User: The target is a DUF4304 domain-containing protein from Micromonospora.

Target sequence: MATQLAGHGFERGEDGRVFRRSSPRGDVLIVEVQLSDHSSRREKAFYINIGLVLAPEWEWNRQRTGRPASELPRHYDGGWRRRLRSSGLSGDDQWRIADEESAAQVSARVRQQLGDLMPQLLSLLDRDVVLNQTPDILGPGTWLTRAWILAGEGCIDELERLLFVDRPARTHDSVPVRMVWSYATGRACSA

Starting binder: MLDDDEFEENYEEDRERWERESRRSDELARKDRKTRKAYALATEIVIPGDTEAAAALYRRLFR

A model of the two together, with the target as the first chain:
């Protein structure tokens, strides 16, 4: 099967709707099709979910939820999640097909939007880009993506500064901070 | 798009909501032939990006 995603090095999962590209470090960029609850006989509605799951983040979440080591992550298994928008000023994140014409239009629009976004998406698989640059696509939660990279690389002093010096004190006991810090310190202790 | 404060406040709830919605769609796809056809259509639009193939598939599945 020749696909736009295959041209960008994504592999299709056995379910047929989850597409993954891994980095050498085990970080995974995910594109996943999800049918919307608003789908009907007359109109099929769906989301195109995009996720970044960092290897240490996946290790933590997989172990915490008792999932086997051979399991591949889904878009919801990491902290960075987005939906591909149809663009324009509406901000709508659902894609809708009701006939042959809308099927063709949506296909062309999805291809365009994925193609336009793909260079930035693929750059997220380069940890140096995520750590040292500020890709526009990252947005809210960038600190957590960076934190998981630092935790996975064992950069404890840098991680501590990021979480407990650079971020406001009110955030120091939040769930995502506790998770990444526990992973990093537990890994160092349990060796 | 949430700001960082909203991101942190809603972290677990947001993740659980995304997972729940996905797993529900997975379950429906296993049980319902119409749902599988809709997924075949949506997946084919994302995978090939070919407008003529998308229109032909719609016609074949949902005439």
């Amino acid at each position: 099967m020749a696909t736009q995603l295959a041209g960008h090095g994504f592999e299709r999962g056995e379910d047929g709707r989850v597409f993954r590209r891994s980095s050498p470090r085990g970080d995974v960029l995910i594109v996943e099709v999800q049918l919307s609850d608003h789908s009907s006989r007359r109109e099929k509605a769906f989301y195109i979910n995009i996720g970044l799951v960092l290897a240490p983040e996946w290790e933590w979440n997989r172990q915490r939820t008792g999932r086997p080591a051979s399991e591949l992550p889904r878009h919801y298994d990491g902290g960075w999640r987005r939906r591909l928008r149809s663009s324009g000023l509406s901000g709508d994140d659902q894609w809708r097909i009701a006939d042959e014409e809308s099927a063709a239009q949506v296909s062309a629009r999805v291809r365009q939007q994925l193609g336009d976004l793909m260079p930035q998406l693929l750059s997220l698989l380069d940890r140096d880009v995520v750590l040292n640059q500020t890709p526009d696509i990252l947005g809210p939660g960038t600190w957590l993506t960076r934190a998981w990279i630092l935790a996975g690389e064992g950069c404890i002093d840098e991680l501590e500064r990021l979480l407990f010096v650079d971020r406001p004190a009110r955030t120091h006991d939040s769930v995502p901070v506790r998770m990444v810090w526990s992973y990093a310190t537990g890994r160092a202790c349990s060796a | 798009m949430l700001d960082d404060d909203e991101f942190e406040e809603n972290y677990e709830e947001d993740r659980e909501r995304w997972e729940r919605e996905s797993r529900r769609s997975d379950e429906l796809a296993r049980k319902d032939r119409k749902t599988r056809k809709a997924y075949a259509l949506a997946t084919e639009i994302v995978i090939p990006g070919d407008t003529e193939a998308a229109a032909a598939l719609y016609r074949r599945l949902f005439r």

The structures and binding outcomes here are predictions, with no measurements behind them.

Binder Y39 rests against target R17, V33, Q34 and L35, and hydrogen-bonds to the L35 backbone. Would Y39D likely compromise the binder's hold on the target?

Expert: Unlikely; the predicted hold stays about the same. D39 gives up the contacts with V33, Q34 and L35 but forms a salt bridge with target R17, which may offset the loss. The starting binder remains the working design.

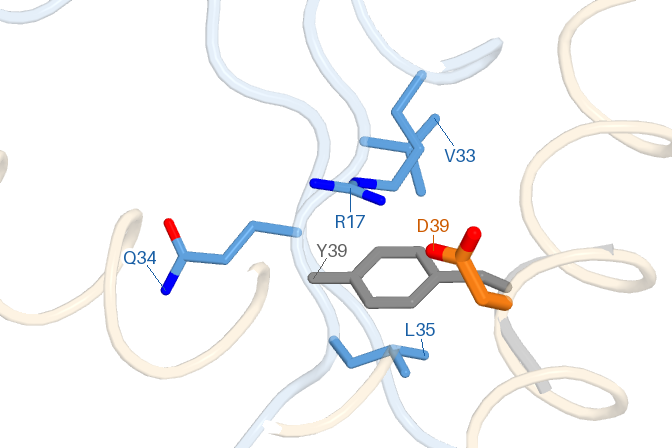
Y39D near target R17, V33, Q34 and L35, with the old side chain gray, the new one orange and target residues blue. Throughout, dashed lines are the polar contacts of just the one model drawn; the text follows the consensus of the predictions, so the two can differ.

User: Y39F keeps the ring that lies on that stretch of the target and removes its hydroxyl. Does it strengthen the hold?

Expert: No, predicted binding stays roughly where it was. F39 still meets target R17, V33 and L35 but lacks the Q34 contact and the hydrogen bond, so the hydroxyl seems to add little.

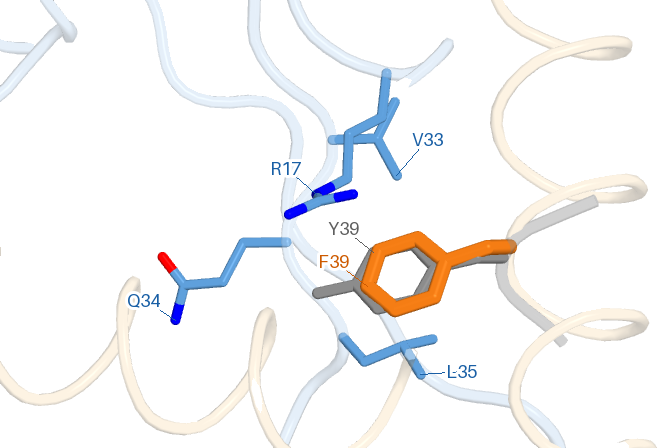
Y39F beside target R17, V33, Q34 and L35.

User: Binder D3, in the opening loop, only grazes target P140. Does the binder bind better with D3I?

Expert: No, the prediction is about the same. I3 finds no lasting partner, and binder M1 and E12 lose touch with target P140 and V175, respectively. A hydrophobic side chain presumably offers little without a surface to cover.

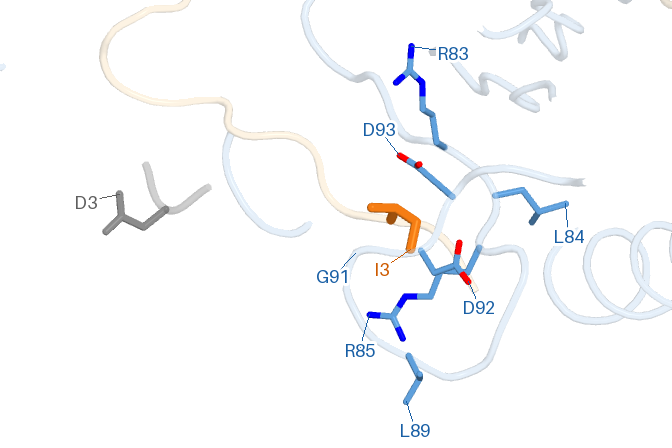
D3I, with the old binder laid onto the new pose, shown with target R83, L84, R85, L89 and D92.

User: Binder T43, in helix 2, sits against target F19. Would T43A likely compromise the hold?

Expert: Unlikely; the modelled hold hardly changes. A43 touches target R17 instead, apparently exchanging one small contact for another.

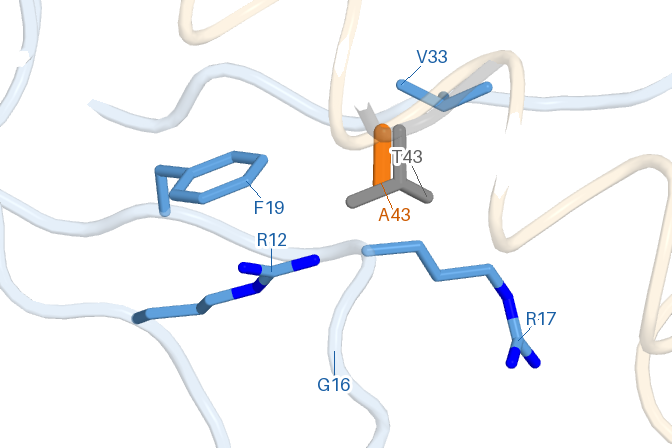
T43A among target R12, G16, R17, F19 and V33.

User: Binder E8, in helix 1, contacts target W143, T171 and S174 and forms a salt bridge with R167. Binder R59, in helix 3, lies against target E100 and pairs with its charge. Does E8T+R59Y strengthen the hold?

Expert: No, computed binding stays roughly level. T8 keeps target W143 and hydrogen-bonds to R167, while Y59 has no stable contact. Both salt bridges go, which suggests that neither is essential.

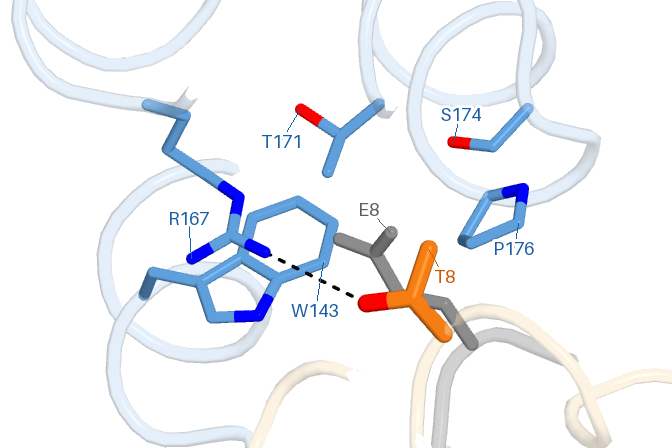
E8T with target W143, R167, T171, S174 and P176.

User: E8W+L41W replaces that same glutamate along with binder L41, which touches target I97 from helix 2. Does this design bind better?

Expert: No, it is predicted to bind worse. W8 retains only target W143, while W41 reaches F46 as well as I97. Binder D4 shifts from target G141 to W143 and R167, and binder F7 loses target L144. The bulky rings may disturb the fit, and W8 lacks the polar link to R167 that both E8 and T8 make, but neither mutation can be blamed alone. The working design is still the starting binder.

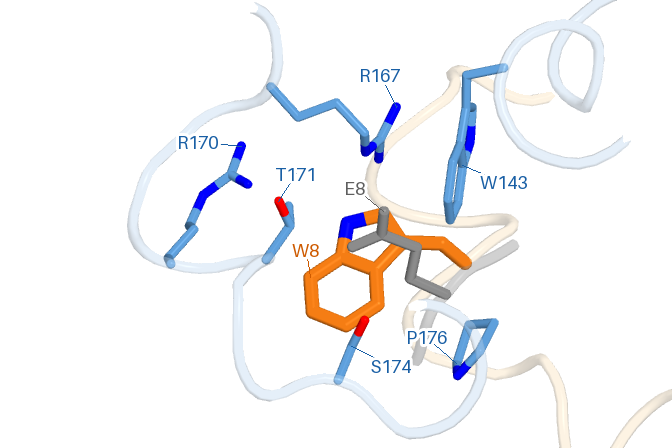
E8W near target W143, R167, R170, T171 and S174.

User: In helix 1, binder D4 hydrogen-bonds to the backbone of target G141, and binder E12 touches target V175. Would D4M+E12W likely compromise the hold?

Expert: Unlikely; the hold is expected to stay the same. M4 has no settled contact, whereas W12 spreads over target W60, V175 and M179. The added packing might balance the lost hydrogen bond, or both may matter little.

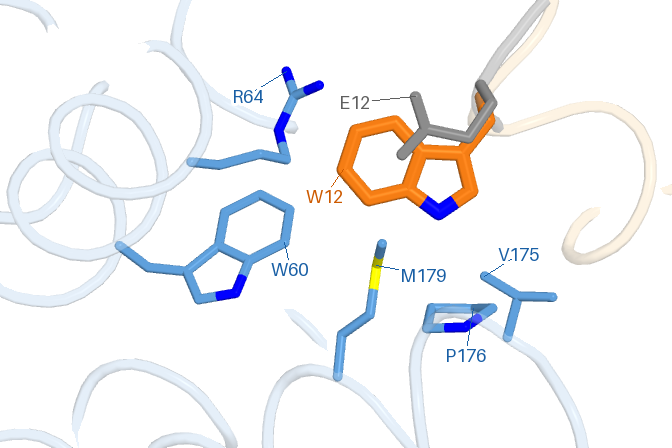
E12W beside target W60, R64, V175, P176 and M179.

User: E12F+I45L again changes the residue on target V175, together with binder I45, which meets target I97 and S107 from helix 2. Does it strengthen the hold?

Expert: No, predicted binding is much as before. F12 reaches target W60, V175 and M179, and L45 keeps the isoleucine's partners. Covering this hydrophobic patch with a ring seems to bring little in either pairing.

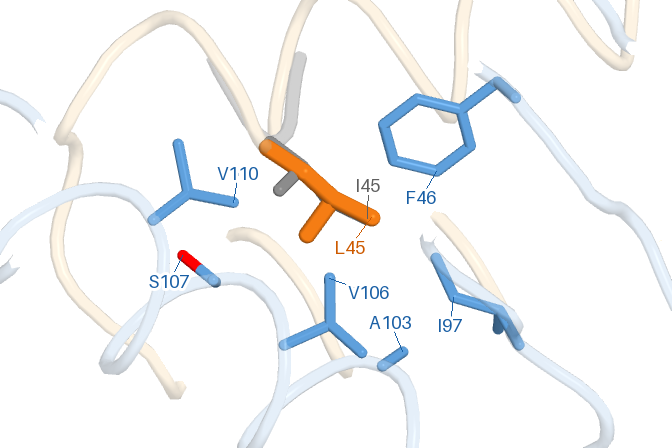
I45L among target F46, I97, A103, S107 and V110.

User: Binder I47, near the end of helix 2, leans on target F19, while binder Y39 lies on target R17 and V33 to L35. Does the binder bind better with Y39D+I47A?

Expert: No, about the same in the predictions. D39 now engages target R12 through a salt bridge and a backbone hydrogen bond, and A47 makes no consistent contact. Binder E21 and S25 gain contacts around target Q34, but binder A38 and A42 lose target K44 and F46, so gains and losses may cancel.

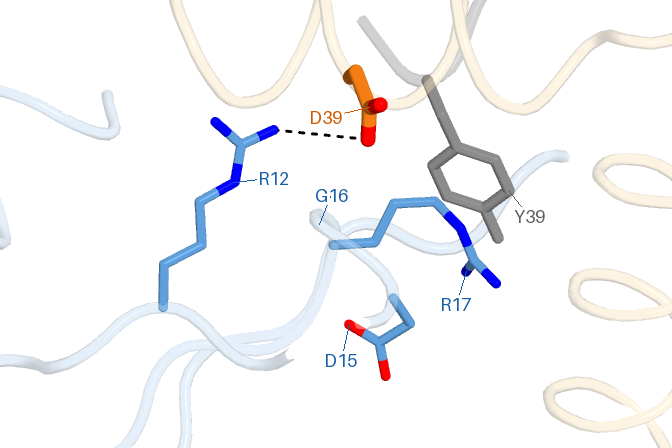
Y39D, with the old binder laid onto the new pose, near target R12, D15, G16 and R17.

User: Would I47A alone, shortening the side chain on target F19, likely compromise the hold?

Expert: Unlikely; the hold is predicted to tighten. A47 still touches F19, and its backbone now hydrogen-bonds to the backbones of target Q4 and L5. Binder P48 also bonds to the Q4 backbone, and binder I45 and V46 gain target F46 and L5, respectively. Isoleucine branches close to the main chain, so removing it plausibly lets the backbones meet. These bonds are absent alongside Y39D, so the benefit appears to depend on context. I47A enters the working design.

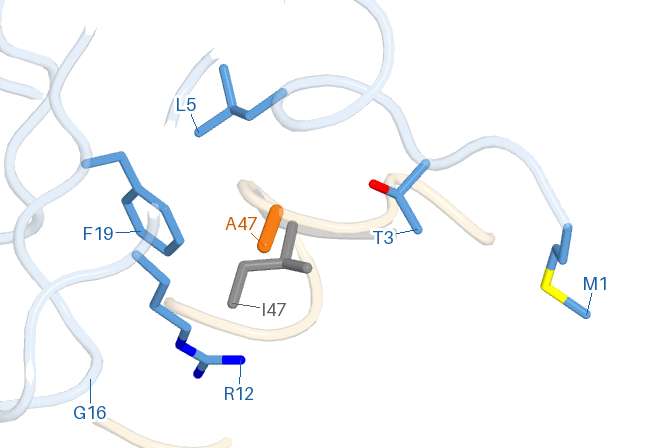
I47A with target M1, T3, L5, R12, G16 and F19.

User: In helix 2, binder A38 touches target L35 and K44, and binder Y39 still lies on target R17 and V33 to L35. Does A38I+Y39A strengthen the hold?

Expert: Yes, it strengthens predicted binding. I38 brings a larger hydrophobic side chain to L35 and K44, and A39 keeps R17 and L35. Binder E21 gains a hydrogen bond to target Q34, while binder S25 bonds to target R17 and touches Q34. Redistributing the bulk may let helix 1 settle closer, though the two mutations' shares cannot be separated. Both join the working design.

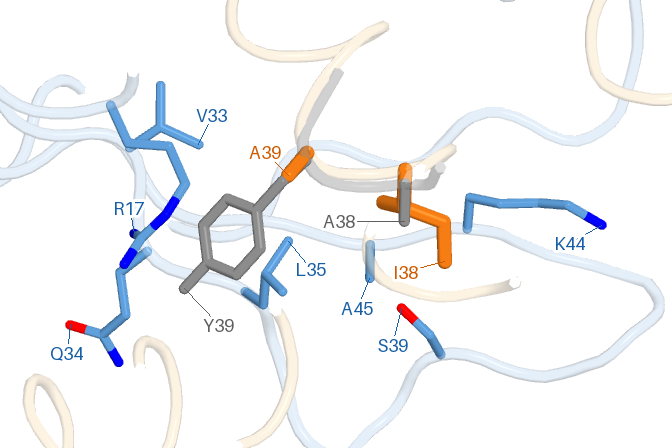
A38I+Y39A near target R17, V33, Q34, L35 and K44.

User: Binder P48 ends helix 2, its backbone bonded to that of target Q4. Does the binder bind better with P48E?

Expert: Yes, it is predicted to bind better. E48 keeps that bond and adds contact with target T3, and binder E44 forms a salt bridge with target R12, although binder A39 and A42 lose target R17 and V33. Replacing the rigid proline may let the helix end adapt to the target. P48E is carried forward.

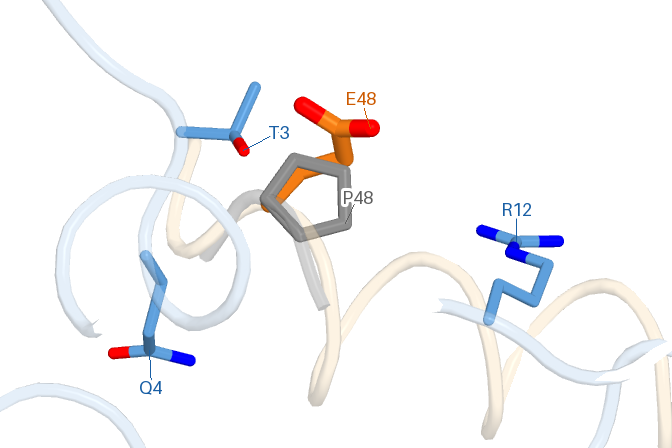
P48E beside target T3, Q4 and R12.

User: Binder A47 touches target F19 and bonds to the backbones of Q4 and L5. Would A47L likely compromise the hold?

Expert: Unlikely; the computed hold is about the same. L47 keeps those contacts, though binder E48 loses its backbone bond to target Q4. Leucine is as large as isoleucine but branches farther out, suggesting that shape matters more than size here. The working design keeps A47.

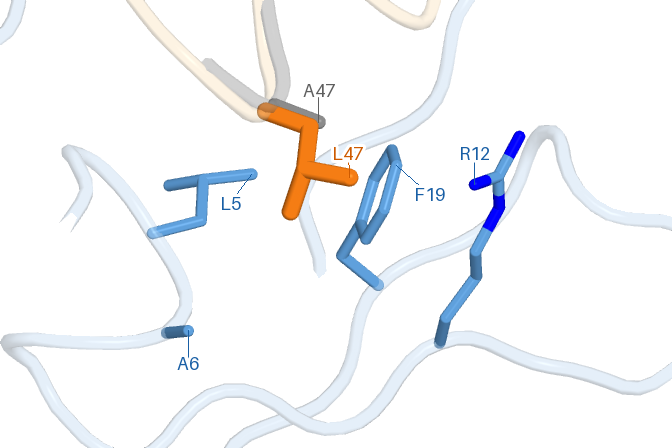
A47L among target L5, A6, R12 and F19.

User: Binder A39 contacts target L35, and binder D50, in the loop after helix 2, just brushes target S107. Does A39V+D50S strengthen the hold?

Expert: No, modelled binding stays roughly where it was. V39 touches target R17 in place of L35, and the S50 backbone hydrogen-bonds to S107. Binder S22 also switches its hydrogen bond from target H75 to R74. These look like exchanges of similar worth, and neither mutation is kept.

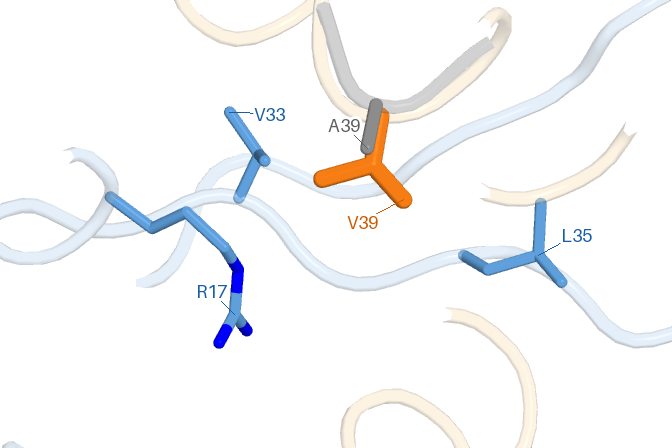
A39V with target R17, V33 and L35.

User: Binder W18, in helix 1, lies across target N49, H75, R81, R82 and R83. Does the binder bind better with W18N?

Expert: No, it is expected to bind about the same. N18 retains only target R81, and binder S22 loses its bond to target H75. The contacts do not explain why losing so much packing costs so little. W18 stays.

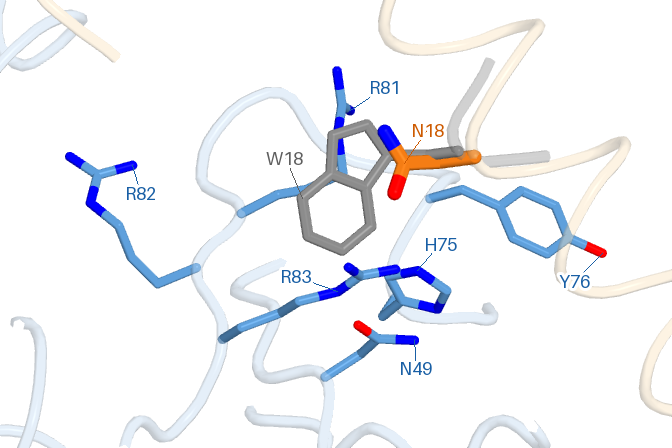
W18N near target N49, H75, Y76, R81, R82 and R83.

User: Binder T43 still rests on target F19. Would T43A likely compromise the hold of the current working design?

Expert: Unlikely; the predicted hold is again little changed. A43 moves to target R17, while binder V46 picks up target F19 and binder A42 regains target V33. Its neighbours may cover for the threonine, and the mutation is not kept.

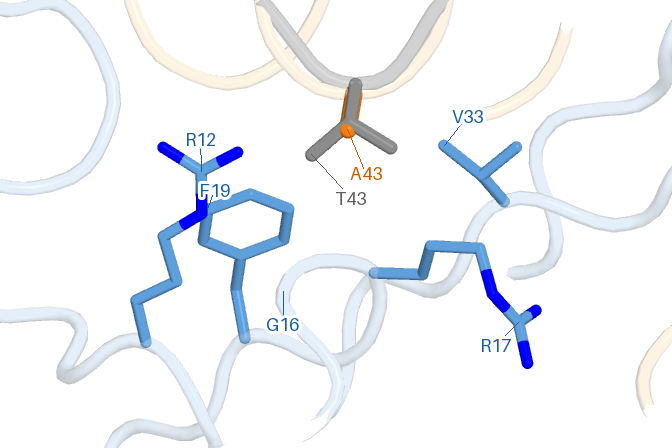
T43A beside target R12, G16, R17, F19 and V33.

User: Binder E21, in helix 1, hydrogen-bonds to target Q34 and forms a salt bridge with R83. Does E21T strengthen the hold?

Expert: No, computed binding remains about level. The shorter, uncharged T21 loses both interactions and scarcely reaches Q34. Such polar pairs compete with water, which may explain their small net value. The working design retains E21.

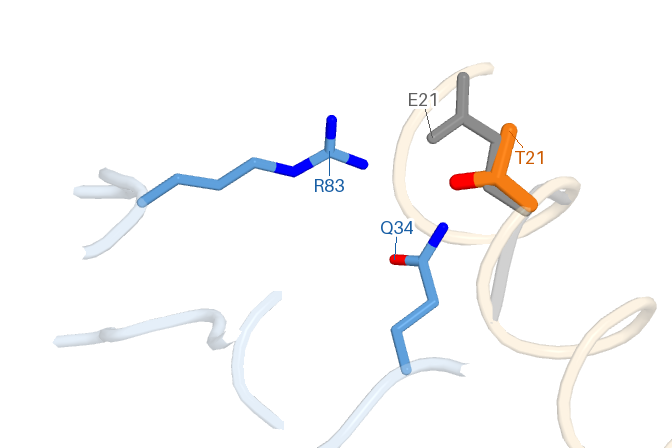
E21T with target Q34 and R83.

User: Binder F7, early in helix 1, nestles against target G141, W143 and L144. Does the binder bind better with F7L?

Expert: No, the prediction is about the same. L7 loses G141 but still covers W143 and L144, so a smaller hydrophobic side chain seems sufficient. F7 stays.

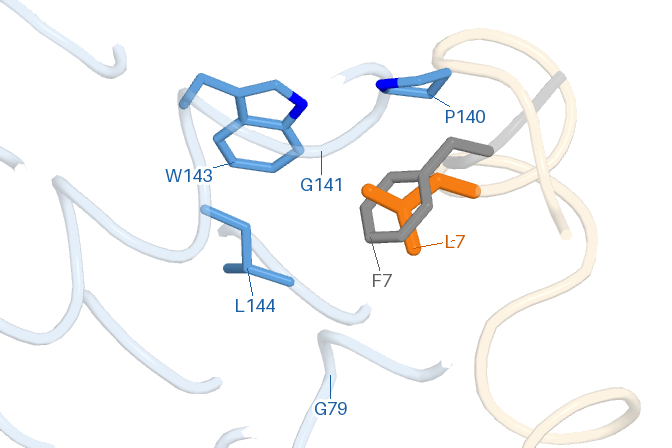
F7L among target G79, P140, G141, W143 and L144.

User: Which design is best overall?

Expert: The one carrying A38I+Y39A+I47A+P48E. It is predicted to bind far better than the starting binder, and its interface is modelled with confidence.

Its sequence: MLDDDEFEENYEEDRERWERESRRSDELARKDRKTRKIAALATEIVAEGDTEAAAALYRRLFR

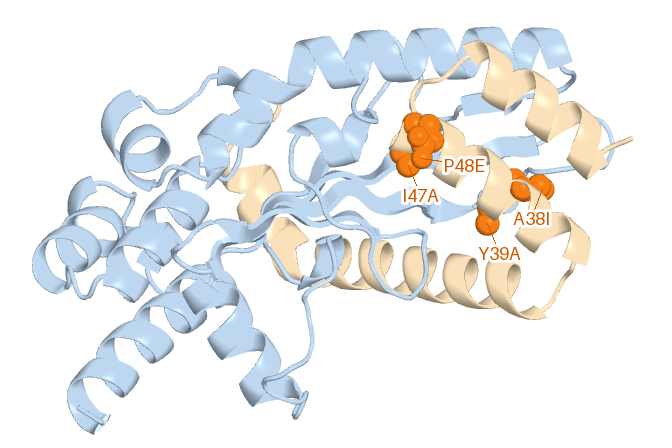
The whole final complex, with the target pale blue, the binder pale orange and the side chains that differ from the start as orange spheres.

User: What does this target want from a binder?

Expert: The predictions favor a close fit along helix 2, where all the retained mutations lie. Its end should pair backbone to backbone with target Q4 and L5. That favors alanine or leucine over isoleucine at binder position 47, against target F19, and glutamate over proline at 48. Isoleucine at 38 together with alanine at 39 suits the surface around target L35. Between these sites, hydrophobic binder L41, A42, I45 and V46 meet target I97, F46, V110 and L5, respectively.

Helix 1 extends the modelled interface, with hydrophobic binder F7 and Y11 on target L144, and acidic binder D5, E8, D14, E21 and D26 facing target arginines. In helix 3, binder Y58 lies along target I97 to E100. Several of these positions are never varied, so their needs are inferred from contacts alone, while 7, 18 and 21 each tolerate a smaller side chain.

The predictions argue against placing tryptophans at binder positions 8 and 41 together, and against pairing Y39D with I47A, which erases that mutation's benefit. They show no gain from the designs with an aromatic ring at 12, so covering more of the target is not enough by itself.